The target is a DUF4286 domain-containing protein from Barnesiella: MIIFNTTYHADNARKDEFIDWLKESYIPTVVEHGLLREPQLTRIFADNEDEGTSLSLQFKSPDTESLERWHEECGEALLAEMQKRFGDQVLGFSTLLEVIDL

The starting antibody Fv (each chain numbered sequentially, with H: and L: marking heavy and light residues and target residues unprefixed): VH: EVKLVESGGDLVKPGGSLKLSCAASGFTFSLYLMSWVRQTPDKRLEWVATIWFASTIIYYPDSVKGRFTISRDNAKNTLYLQIDSLKSEDTAIYFCARSELNNPMDYWGQGTSVTVSS VL: DIVMTQSPATLSVTPGDRVSLSCRASQTIGKYLHWYQQKSHESPRLLIKFVSYSESGIPSRFSGSGSGSDFTLSINSVEPEDVGVYYCQNQFTSRTTFGGGTKLEIK

The two are predicted to dock like this:
């Protein structure tokens, strides 16, 4: 079980539109595709919020094979749409987390 | 401690073939994208291949496409680069490097030297 | 492919100088720009990612700025250990490219 976390940094002028697009288009598209599940969208508290807004969007993936397949079937098109809509006003970078059973 | 150790560099003739290896340790290899980057004698860096976790997503620049084959064996924590139809311009030090998804190359090996000469 | 152009090719400085290294992309790449340092006989080392985010363990005298297609690596006060070649890298697309490098040397 892997958590696919993407940290987004959005210009404050576009952050509300970006959050709305994530909630109304991005997340529903990922959930409907079905390989990634249990979305969580959070705002990251930061000392420099005047410079932008940081968000974390997380999904669960069974393994890296599923994440790679999701990228081919769904994720690449979503990233292209994000770049088209927001350009350089949104920066995203990812971290993979391994779930450790408690 | 993260380690990446390249091997298999050699002196080879034009038209020949060579297979490079990169042994990884100190991290969970299967969670990282892996790349090969070469440094030519003039000190320029050129990216030559990237492979994703399960080897279904693979990228090459046009300059090497069709001649270079990147592969990985996650059970052996090893990355490979097969170089066919070697040309003089393939003369370089070849580095393997890791990256997290959508991130730069945060750790590089020490490199292995390939020389293509008559 | 996106061409990355670094200038100057060589920069000769005195310890304590403030220096700026330029990197230009042939199209806009947003903030998908990284900086590497390579000292003599070593492999490249990641310094700064996404224009301005310092990698862990990098001295605070290194900083990055820019956006779009014009980027700068700044060294606030050069130290003798900073001698080496500095490369920028574009990661806007899956076909990543490097600049030609700027060699930093001490007079």
């Amino acid at each position: 079980m892997i958590i696919f976390n993407t940290t987004y940094h959005a210009d404050n002028a576009r952050k509300d539109e970006f959050i709305d697009w994530l909630k109304e288009s991005y997340i529903p598209t990922v959930v409907e595709h079905g390989l990634l599940r249990e979305p969580q969208l959070t705002r990251i508290f930061a000392d420099n919020e005047d410079e932008g807004t940081s968000l974390s969007l997380q999904f669960k993936s069974p393994d890296t094979e599923s994440l790679e397949r999701w990228h081919e079937e769904c994720g690449e098109a979503l990233l292209a749409e994000m770049q088209k809509r927001f350009g350089d006003q949104v920066l995203g970078f990812s971290t993979l987390l391994e779930v450790i059973d408690l | 401690e993260v380690k990446l150790v390249e091997s298999g560099g050699d002196l080879v003739k034009p038209g020949g073939s060579l297979k490079l290896s990169c042994a990884a340790s100190g991290f969970t290899f299967s969670l990282y994208l892996m790349s090969w980057v070469r440094q030519t004698p003039d000190k320029r860096l050129e990216w030559v291949a990237t492979i994703w976790f399960a080897s279904t997503i693979i990228y090459y620049p046009d300059s090497v496409k069709g001649r270079f084959t990147i592969s990985r064996d996650n059970a052996k924590n090893t990355l490979y680069l097969q170089i066919d139809s070697l040309k003089s311009e393939d003369t370089a030090i070849y580095f393997c490097a890791r990256s997290e998804l959508n991130n730069p190359m945060d750790y590089w090996g020490q490199g292995t030297s390939v020389t293509v000469s008559s | 492919d996106i061409v990355m152009t670094q200038s100057p090719a060589t920069l000769s400085v005195t310890p304590g100088d403030r220096v700026s290294l330029s990197c230009r992309a042939s199209q806009t790449i947003g903030k998908y720009l990284h900086w590497y340092q390579q000292k003599s006989h070593e492999s490249p080392r990641l310094l700064i990612k996404f224009v301005s985010y310092s990698e862990s363990g990098i001295p605070s005298r290194f900083s990055g700025s820019g956006s779009g297609s014009d980027f700068t690596l700044s060294i606030n006060s050069v130290e003798p250990e900073d001698v080496g070649v500095y490369y920028c890298q574009n990661q806007f697309t899956s076909r990543t490219t490097f600049g030609g490098g700027t060699k930093l040397e001490i007079k």

All structures and mutation effects here are inferred from computational predictions, not measured.

Do L to F at position H:31, F to N at H:53 and F to L at L:50 make a better or worse binder? H:L31 grazes I2, T64 and L96, H:F53 rests on T64 and L96, and L:F50 covers L91 and F93.

Prediction: A far worse binder, so the starting design remains our template. No reliable pose emerges, perhaps because two aromatic contacts go at once.

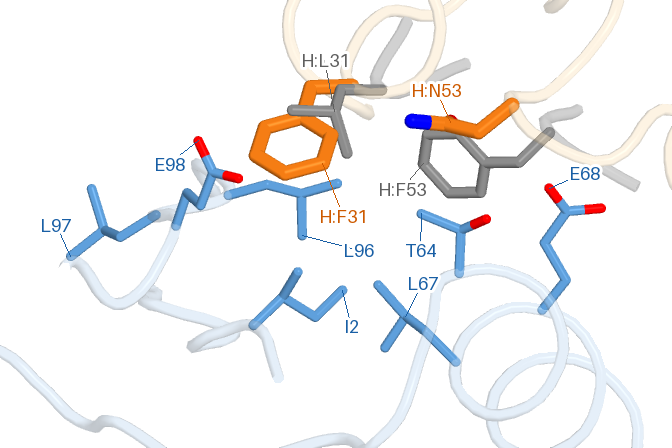
F to N at H:53 and L to F at H:31 near T64 and L96, with old side chains gray, new ones orange and target residues blue. Each close-up shows one of several predicted models, with close polar atoms joined by dashes; the description keeps to bonds found in a majority of the models.

With I to L at position H:57, Y to H at L:32 and F to Y at L:92, is the complex more or less stable? H:I57 lies against E68, H71 and E72. L:Y32 touches L91 and hydrogen-bonds to G92's backbone, while L:F92 meets Q83.

Prediction: About equally stable, and the template stays. Leucine keeps isoleucine's contacts. Histidine loses the G92 bond, possibly offset by L:Y92's new backbone bond to Q83.

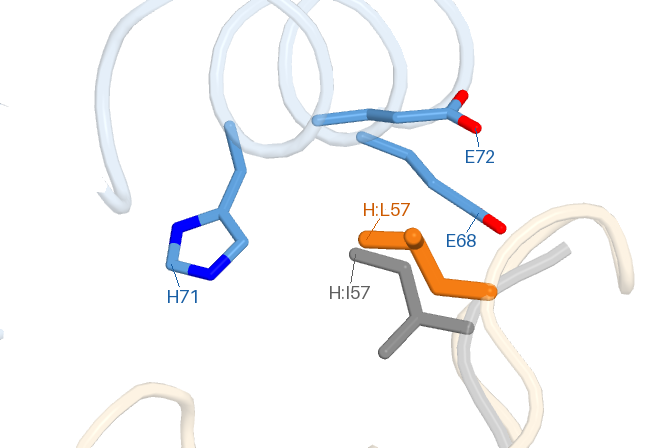
I to L at H:57 beside E68, H71 and E72.

Do N to D at position H:102, N to G at H:103 and F to Y at L:92 weaken binding? Both asparagines hydrogen-bond to S94, and L:F92 touches Q83.

Prediction: Yes, they do. Neither heavy-chain replacement holds a steady contact. Since L:Y92 also appears in the previous, neutral mutant, the lost S94 bonds are the likelier cause.

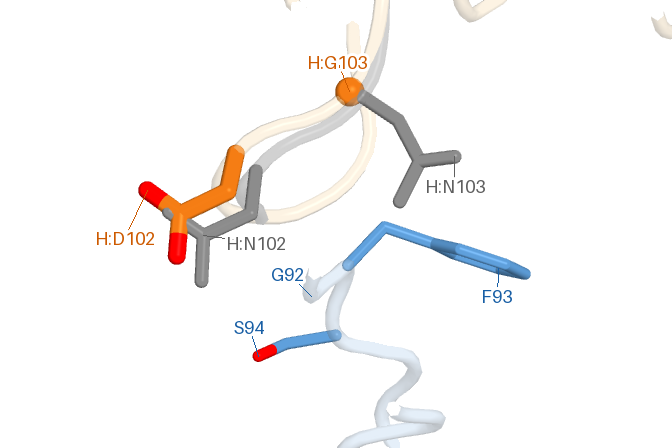
N to D at H:102 and N to G at H:103 near S94.

Do W to Q at position H:52, F to Y at H:53 and G to N at L:30 leave binding better or worse? H:W52 leans on E68 and H71, H:F53 on T64 and L96, and L:G30 skims D88.

Prediction: Far worse. Glutamine hydrogen-bonds to H71, H:Y53 adds L67 and L:N30 meets D88, but bonds to S94 and G92 disappear elsewhere. Glutamine probably cannot replace tryptophan's broad surface against the helix.

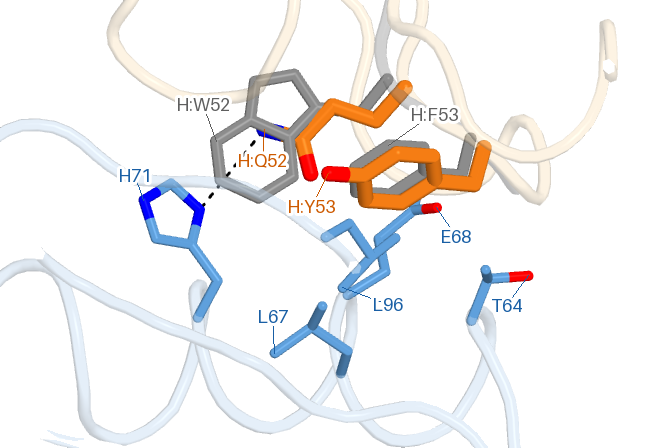
W to Q at H:52 and F to Y at H:53 near E68 and H71.

How do S to T at position H:30, S to I at H:55 and T to D at H:56 change the interaction? H:S30 brushes T64, H:S55's backbone bonds to E68, and H:T56 hydrogen-bonds to E68 and E72.

Prediction: They weaken it greatly. Aspartate puts a negative charge beside E68, suggesting repulsion, and H:I55 loses the backbone bond.

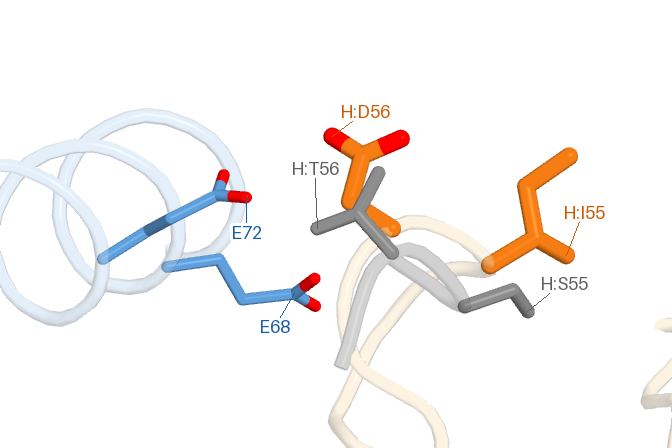
T to D at H:56 and S to I at H:55 near E68 and E72.

Quick check on S to G at position H:30, S to G at H:55 and G to N at L:30: gain, loss or wash? The originals respectively graze T64, bond to E68 and skim D88.

Prediction: Gain, and this mutant becomes the template. L:N30 settles against D88, and packing grows at T64, F93 and T95, though H:55 and H:N102 each lose a hydrogen bond. The glycines may let the loops sit closer, but no mutation is isolated.

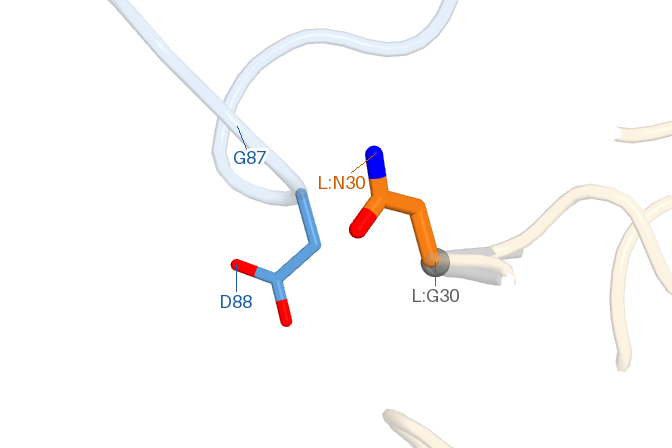
G to N at L:30 beside G87 and D88.

Is the binder better or worse with I to L at position H:57, E to D at H:100 and L to H at H:101? H:I57 contacts the E68 helix and H:E100 touches T95. H:L101 meets F4 and pairs backbone to backbone with S94.

Prediction: A worse binder. All three keep their packing partners, but the S94 pairing and L:Y32's G92 bond vanish, despite new bonds from H:N102. Polar histidine may sit poorly beside F4.

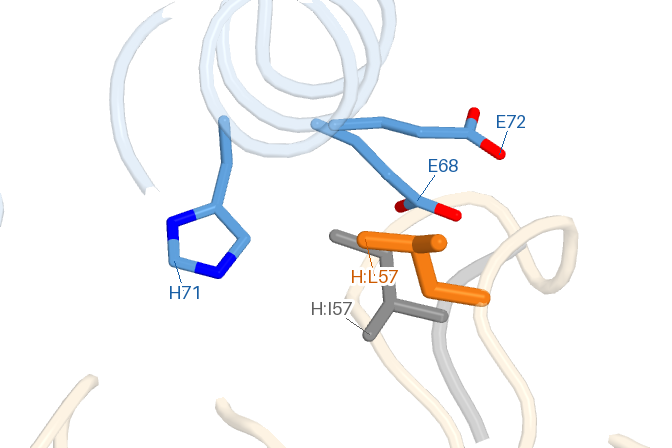
I to L at H:57 against E68, H71 and E72.

If F to R at position H:53, I to V at H:57 and F to Y at L:92 go in, is the complex more or less stable? H:F53 covers T64 and L96, H:I57 the E68 helix, and L:F92 Q83.

Prediction: Far less stable. With no trustworthy pose, contacts cannot explain it, though charged arginine beside hydrophobic L96 is a plausible suspect.

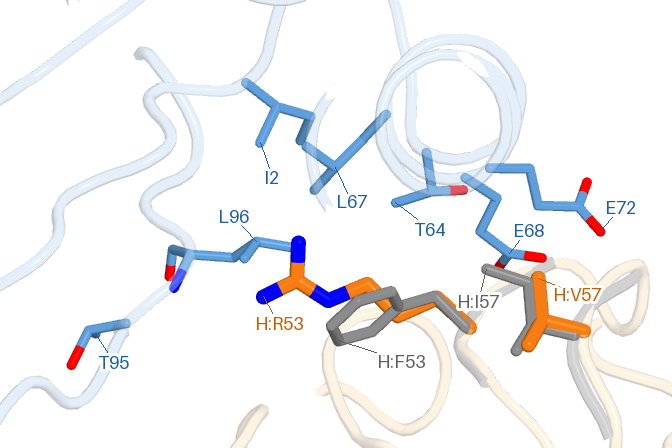
F to R at H:53 and I to V at H:57, overlaid on the template's pose near E68 and L96.

Do G to M at position H:55, I to V at H:57 and Y to L at L:32 weaken binding? H:G55 hardly reaches E68, H:I57 presses against it, and L:Y32 holds L91 and G92.

Prediction: Yes. Methionine's backbone bonds to E68 and valine keeps the helix contacts, but the G92 bond and H:L101's S94 pairing go. Leucine lacks tyrosine's reach and hydroxyl, which may loosen the hold on this strand.

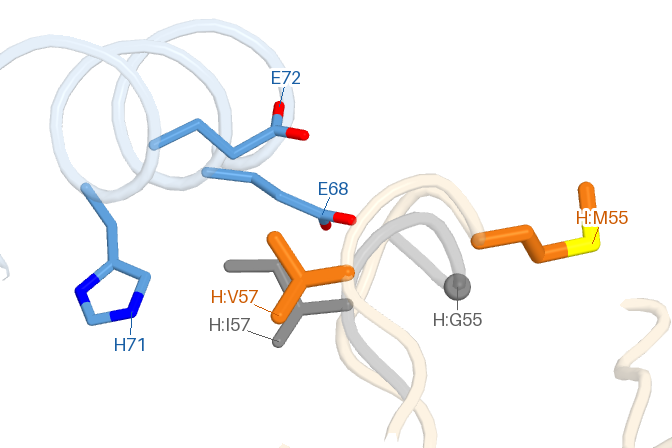
I to V at H:57 and G to M at H:55 near E68 and E72.

Do F to Y at position H:53, L to F at H:101 and F to Y at L:50 leave binding better or worse? H:F53 touches T64 and L96, H:L101 F4 and S94, and L:F50 L91 and F93.

Prediction: Neither; binding looks about equal, so the template stands. Both tyrosines preserve the packing, and H:F101 trades F4 for H71 and L79 while still pairing with S94. These swaps apparently conserve enough hydrophobic surface.

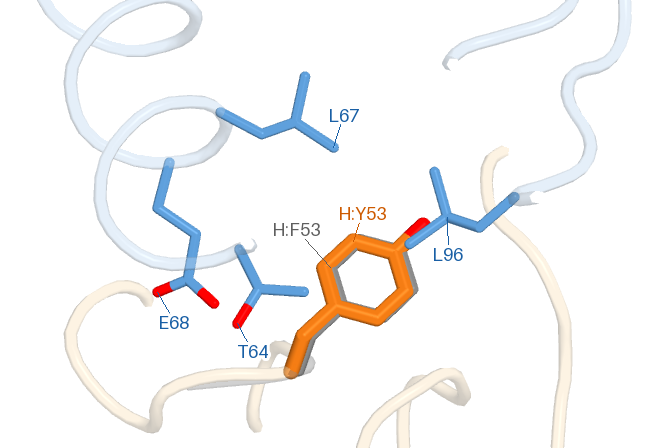
F to Y at H:53 among T64, L67, E68 and L96.

How do I to V at position H:57, Y to Q at L:53 and F to L at L:92 change the interaction? H:I57 lines the E68 helix, L:Y53 grazes H9, and L:F92 rests on Q83.

Prediction: They likely don't, and none is kept. Valine retains the helix contacts, glutamine stays peripheral and leucine's backbone bonds to Q83, suggesting some latitude here.

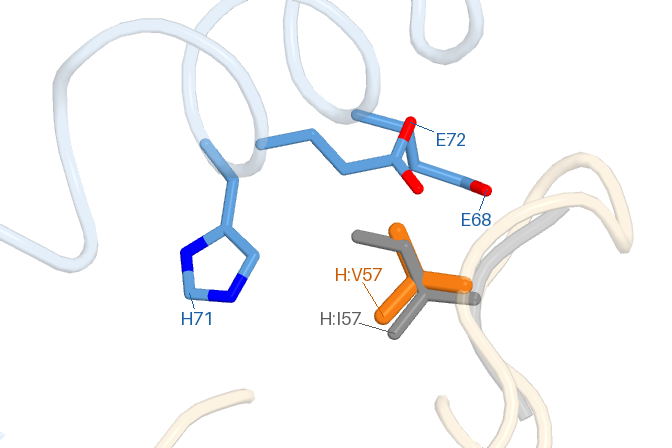
I to V at H:57 beside E68, H71 and E72.

Gain, loss or wash for F to I at position H:53, G to S at H:55 and L to E at H:101? H:F53 contacts T64 and L96, H:G55 skims E68, and H:L101 engages F4 and S94.

Prediction: Loss. Isoleucine keeps the same partners, serine regains its E68 bond, and glutamate bonds to H71 while still pairing with S94. The contacts explain little, though burying a charge beside F4 could be costly.

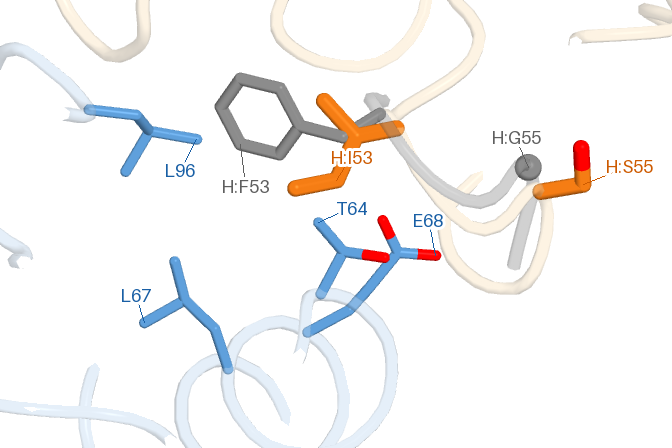
F to I at H:53 and G to S at H:55 near T64, E68 and L96.

Do I to R at position H:57, N to Y at L:30 and Y to V at L:32 make a better or worse binder? H:I57 spans E68, H71 and E72, L:N30 meets D88, and L:Y32 holds L91 and G92.

Prediction: A far worse binder. Arginine gains a salt bridge to E76 and L:Y30 adds Q83 and G87, but valine makes no steady contact and H:L101's S94 pairing breaks. Losses along the strand may outweigh the additions.

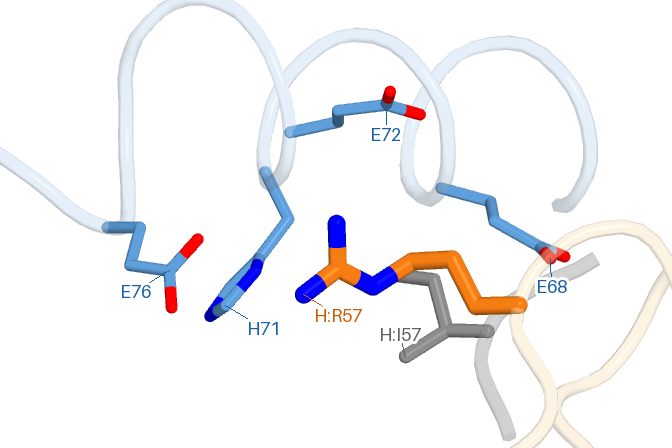
I to R at H:57 near E68, H71, E72 and E76.

With F to P at position H:53, L to I at H:101 and N to S at H:103, is the complex more or less stable? H:F53 touches T64, L96 and E68, H:L101 engages F4 and S94, and H:N103 bonds to S94's backbone.

Prediction: More stable, making this the new template. Isoleucine adds L96 while keeping F4 and the S94 pairing. Proline touches only T64, and serine merely brushes the strand. Proline may stiffen its loop while isoleucine takes over L96, though their effects cannot be separated.

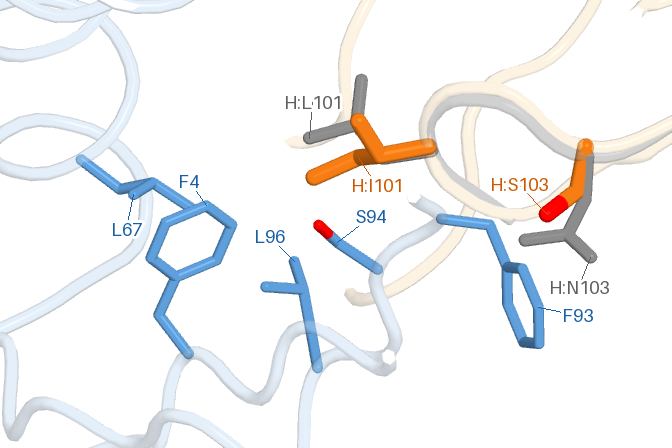
L to I at H:101 and N to S at H:103 near F4, S94 and L96.

Do S to R at position H:103, Y to R at L:32 and F to I at L:50 weaken binding? H:S103 grazes F93 and S94, L:Y32 holds L91 and G92, and L:F50 covers L91 and F93.

Prediction: Yes, they do. H:R103 bonds to S94 and T95, but L91 packing fades, and the G92 bond and H:I101's S94 pairing go. Aromatic rings probably suit this hydrophobic patch better.

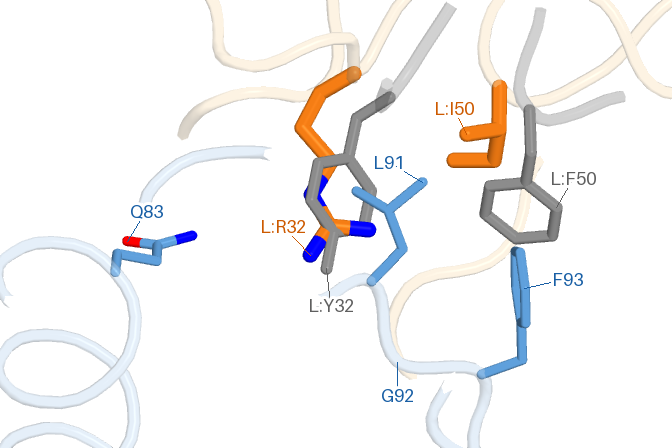
Y to R at L:32 and F to I at L:50 near L91, G92 and F93.

Is binding better or worse than the template's after T to Y at position H:56, S to N at H:103 and F to Y at L:50? H:T56 hydrogen-bonds to E68, H:S103 skims S94, and L:F50 lies on L91 and F93.

Prediction: Worse. H:Y56 spreads over E68, R69 and E72 but loses the side-chain bond. Asparagine bonds to S94 and L:Y50 keeps its partners, yet H:I101 and L:Y32 lose their strand bonds. Bulk at H:56 may shift the binder.

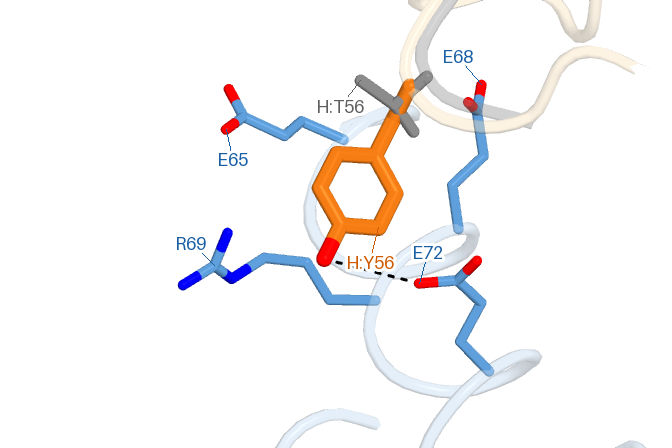
T to Y at H:56 beside E68, R69 and E72.

How do P to F at position H:53, N to G at L:30 and R to H at L:95 change the interaction? H:P53 touches T64, L:N30 meets D88, and L:R95 has no lasting target contact.

Prediction: They weaken it. Phenylalanine regains L96 and E68, but H:L31 loses L96 and H:I101 loses F4. Glycine hardly reaches D88, and histidine stays clear of the target. This suggests that proline, asparagine or both help, although L:95 could matter indirectly.

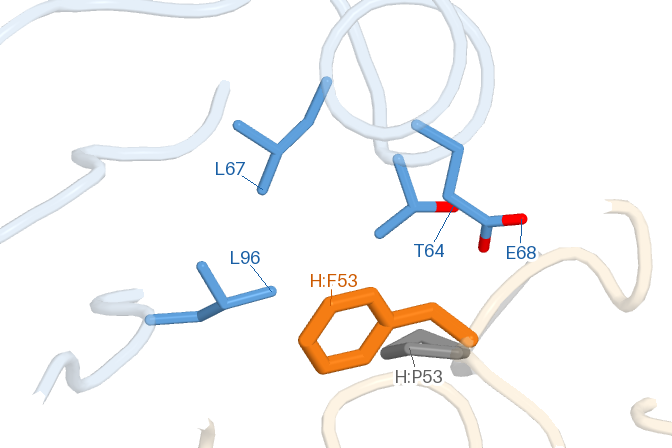
P to F at H:53 near T64, E68 and L96.

Quick check on A to L at position H:54, S to F at H:103 and F to T at L:92: gain, loss or wash? H:A54 nestles against T64 and E65, H:S103 grazes F93 and S94, and L:F92 now only brushes Q83.

Prediction: A large loss. H:F103 rests on F93, but leucine loses T64 and threonine loses Q83. H:I57's E68 bond and H:I101's F4 contact also go, so the larger side chains may pry the interface apart.

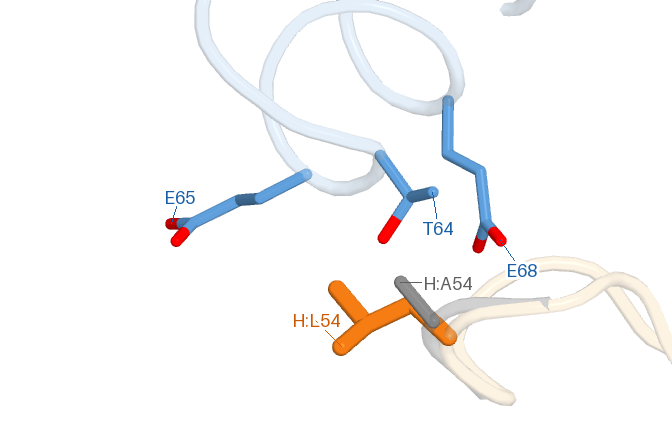
A to L at H:54 beside T64, E65 and E68.

The best design carries H:G30, H:P53, H:G55, H:I101, H:S103 and L:N30, and is predicted to bind far better than the start: VH: EVKLVESGGDLVKPGGSLKLSCAASGFTFGLYLMSWVRQTPDKRLEWVATIWPAGTIIYYPDSVKGRFTISRDNAKNTLYLQIDSLKSEDTAIYFCARSEINSPMDYWGQGTSVTVSS VL: DIVMTQSPATLSVTPGDRVSLSCRASQTINKYLHWYQQKSHESPRLLIKFVSYSESGIPSRFSGSGSGSDFTLSINSVEPEDVGVYYCQNQFTSRTTFGGGTKLEIK

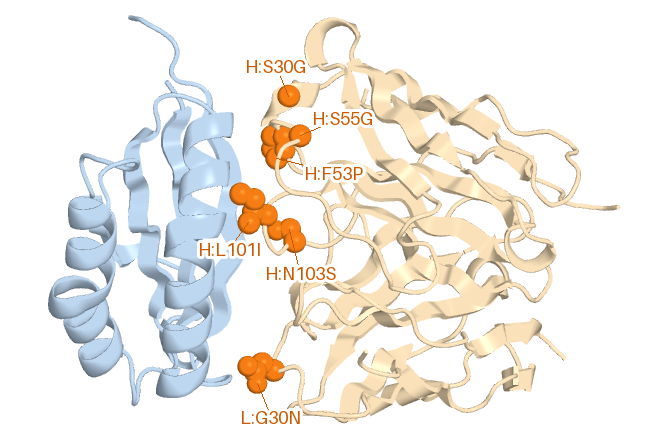
The final complex, with the target pale blue, the binder pale orange and changed side chains as orange spheres.

What does this target want? Along the strand from L91 to L96, the predictions favor a hydrophobic residue at H:101 that pairs its backbone with S94, as isoleucine does. Every mutant seen to lose that pairing fares worse. They also favor tyrosine at L:32 and an aromatic at L:50 over L91 and F93, with L:N30 beside D88.

Against the acidic helix, they favor tryptophan at H:52 followed by a compact loop of proline, alanine, glycine and a threonine that bonds to E68, then an aliphatic residue at H:57. Because the mutations come in groups, the cautions are inferences: avoid charge at H:53 or H:101, an acid at H:56 and bulk at H:54 or H:56.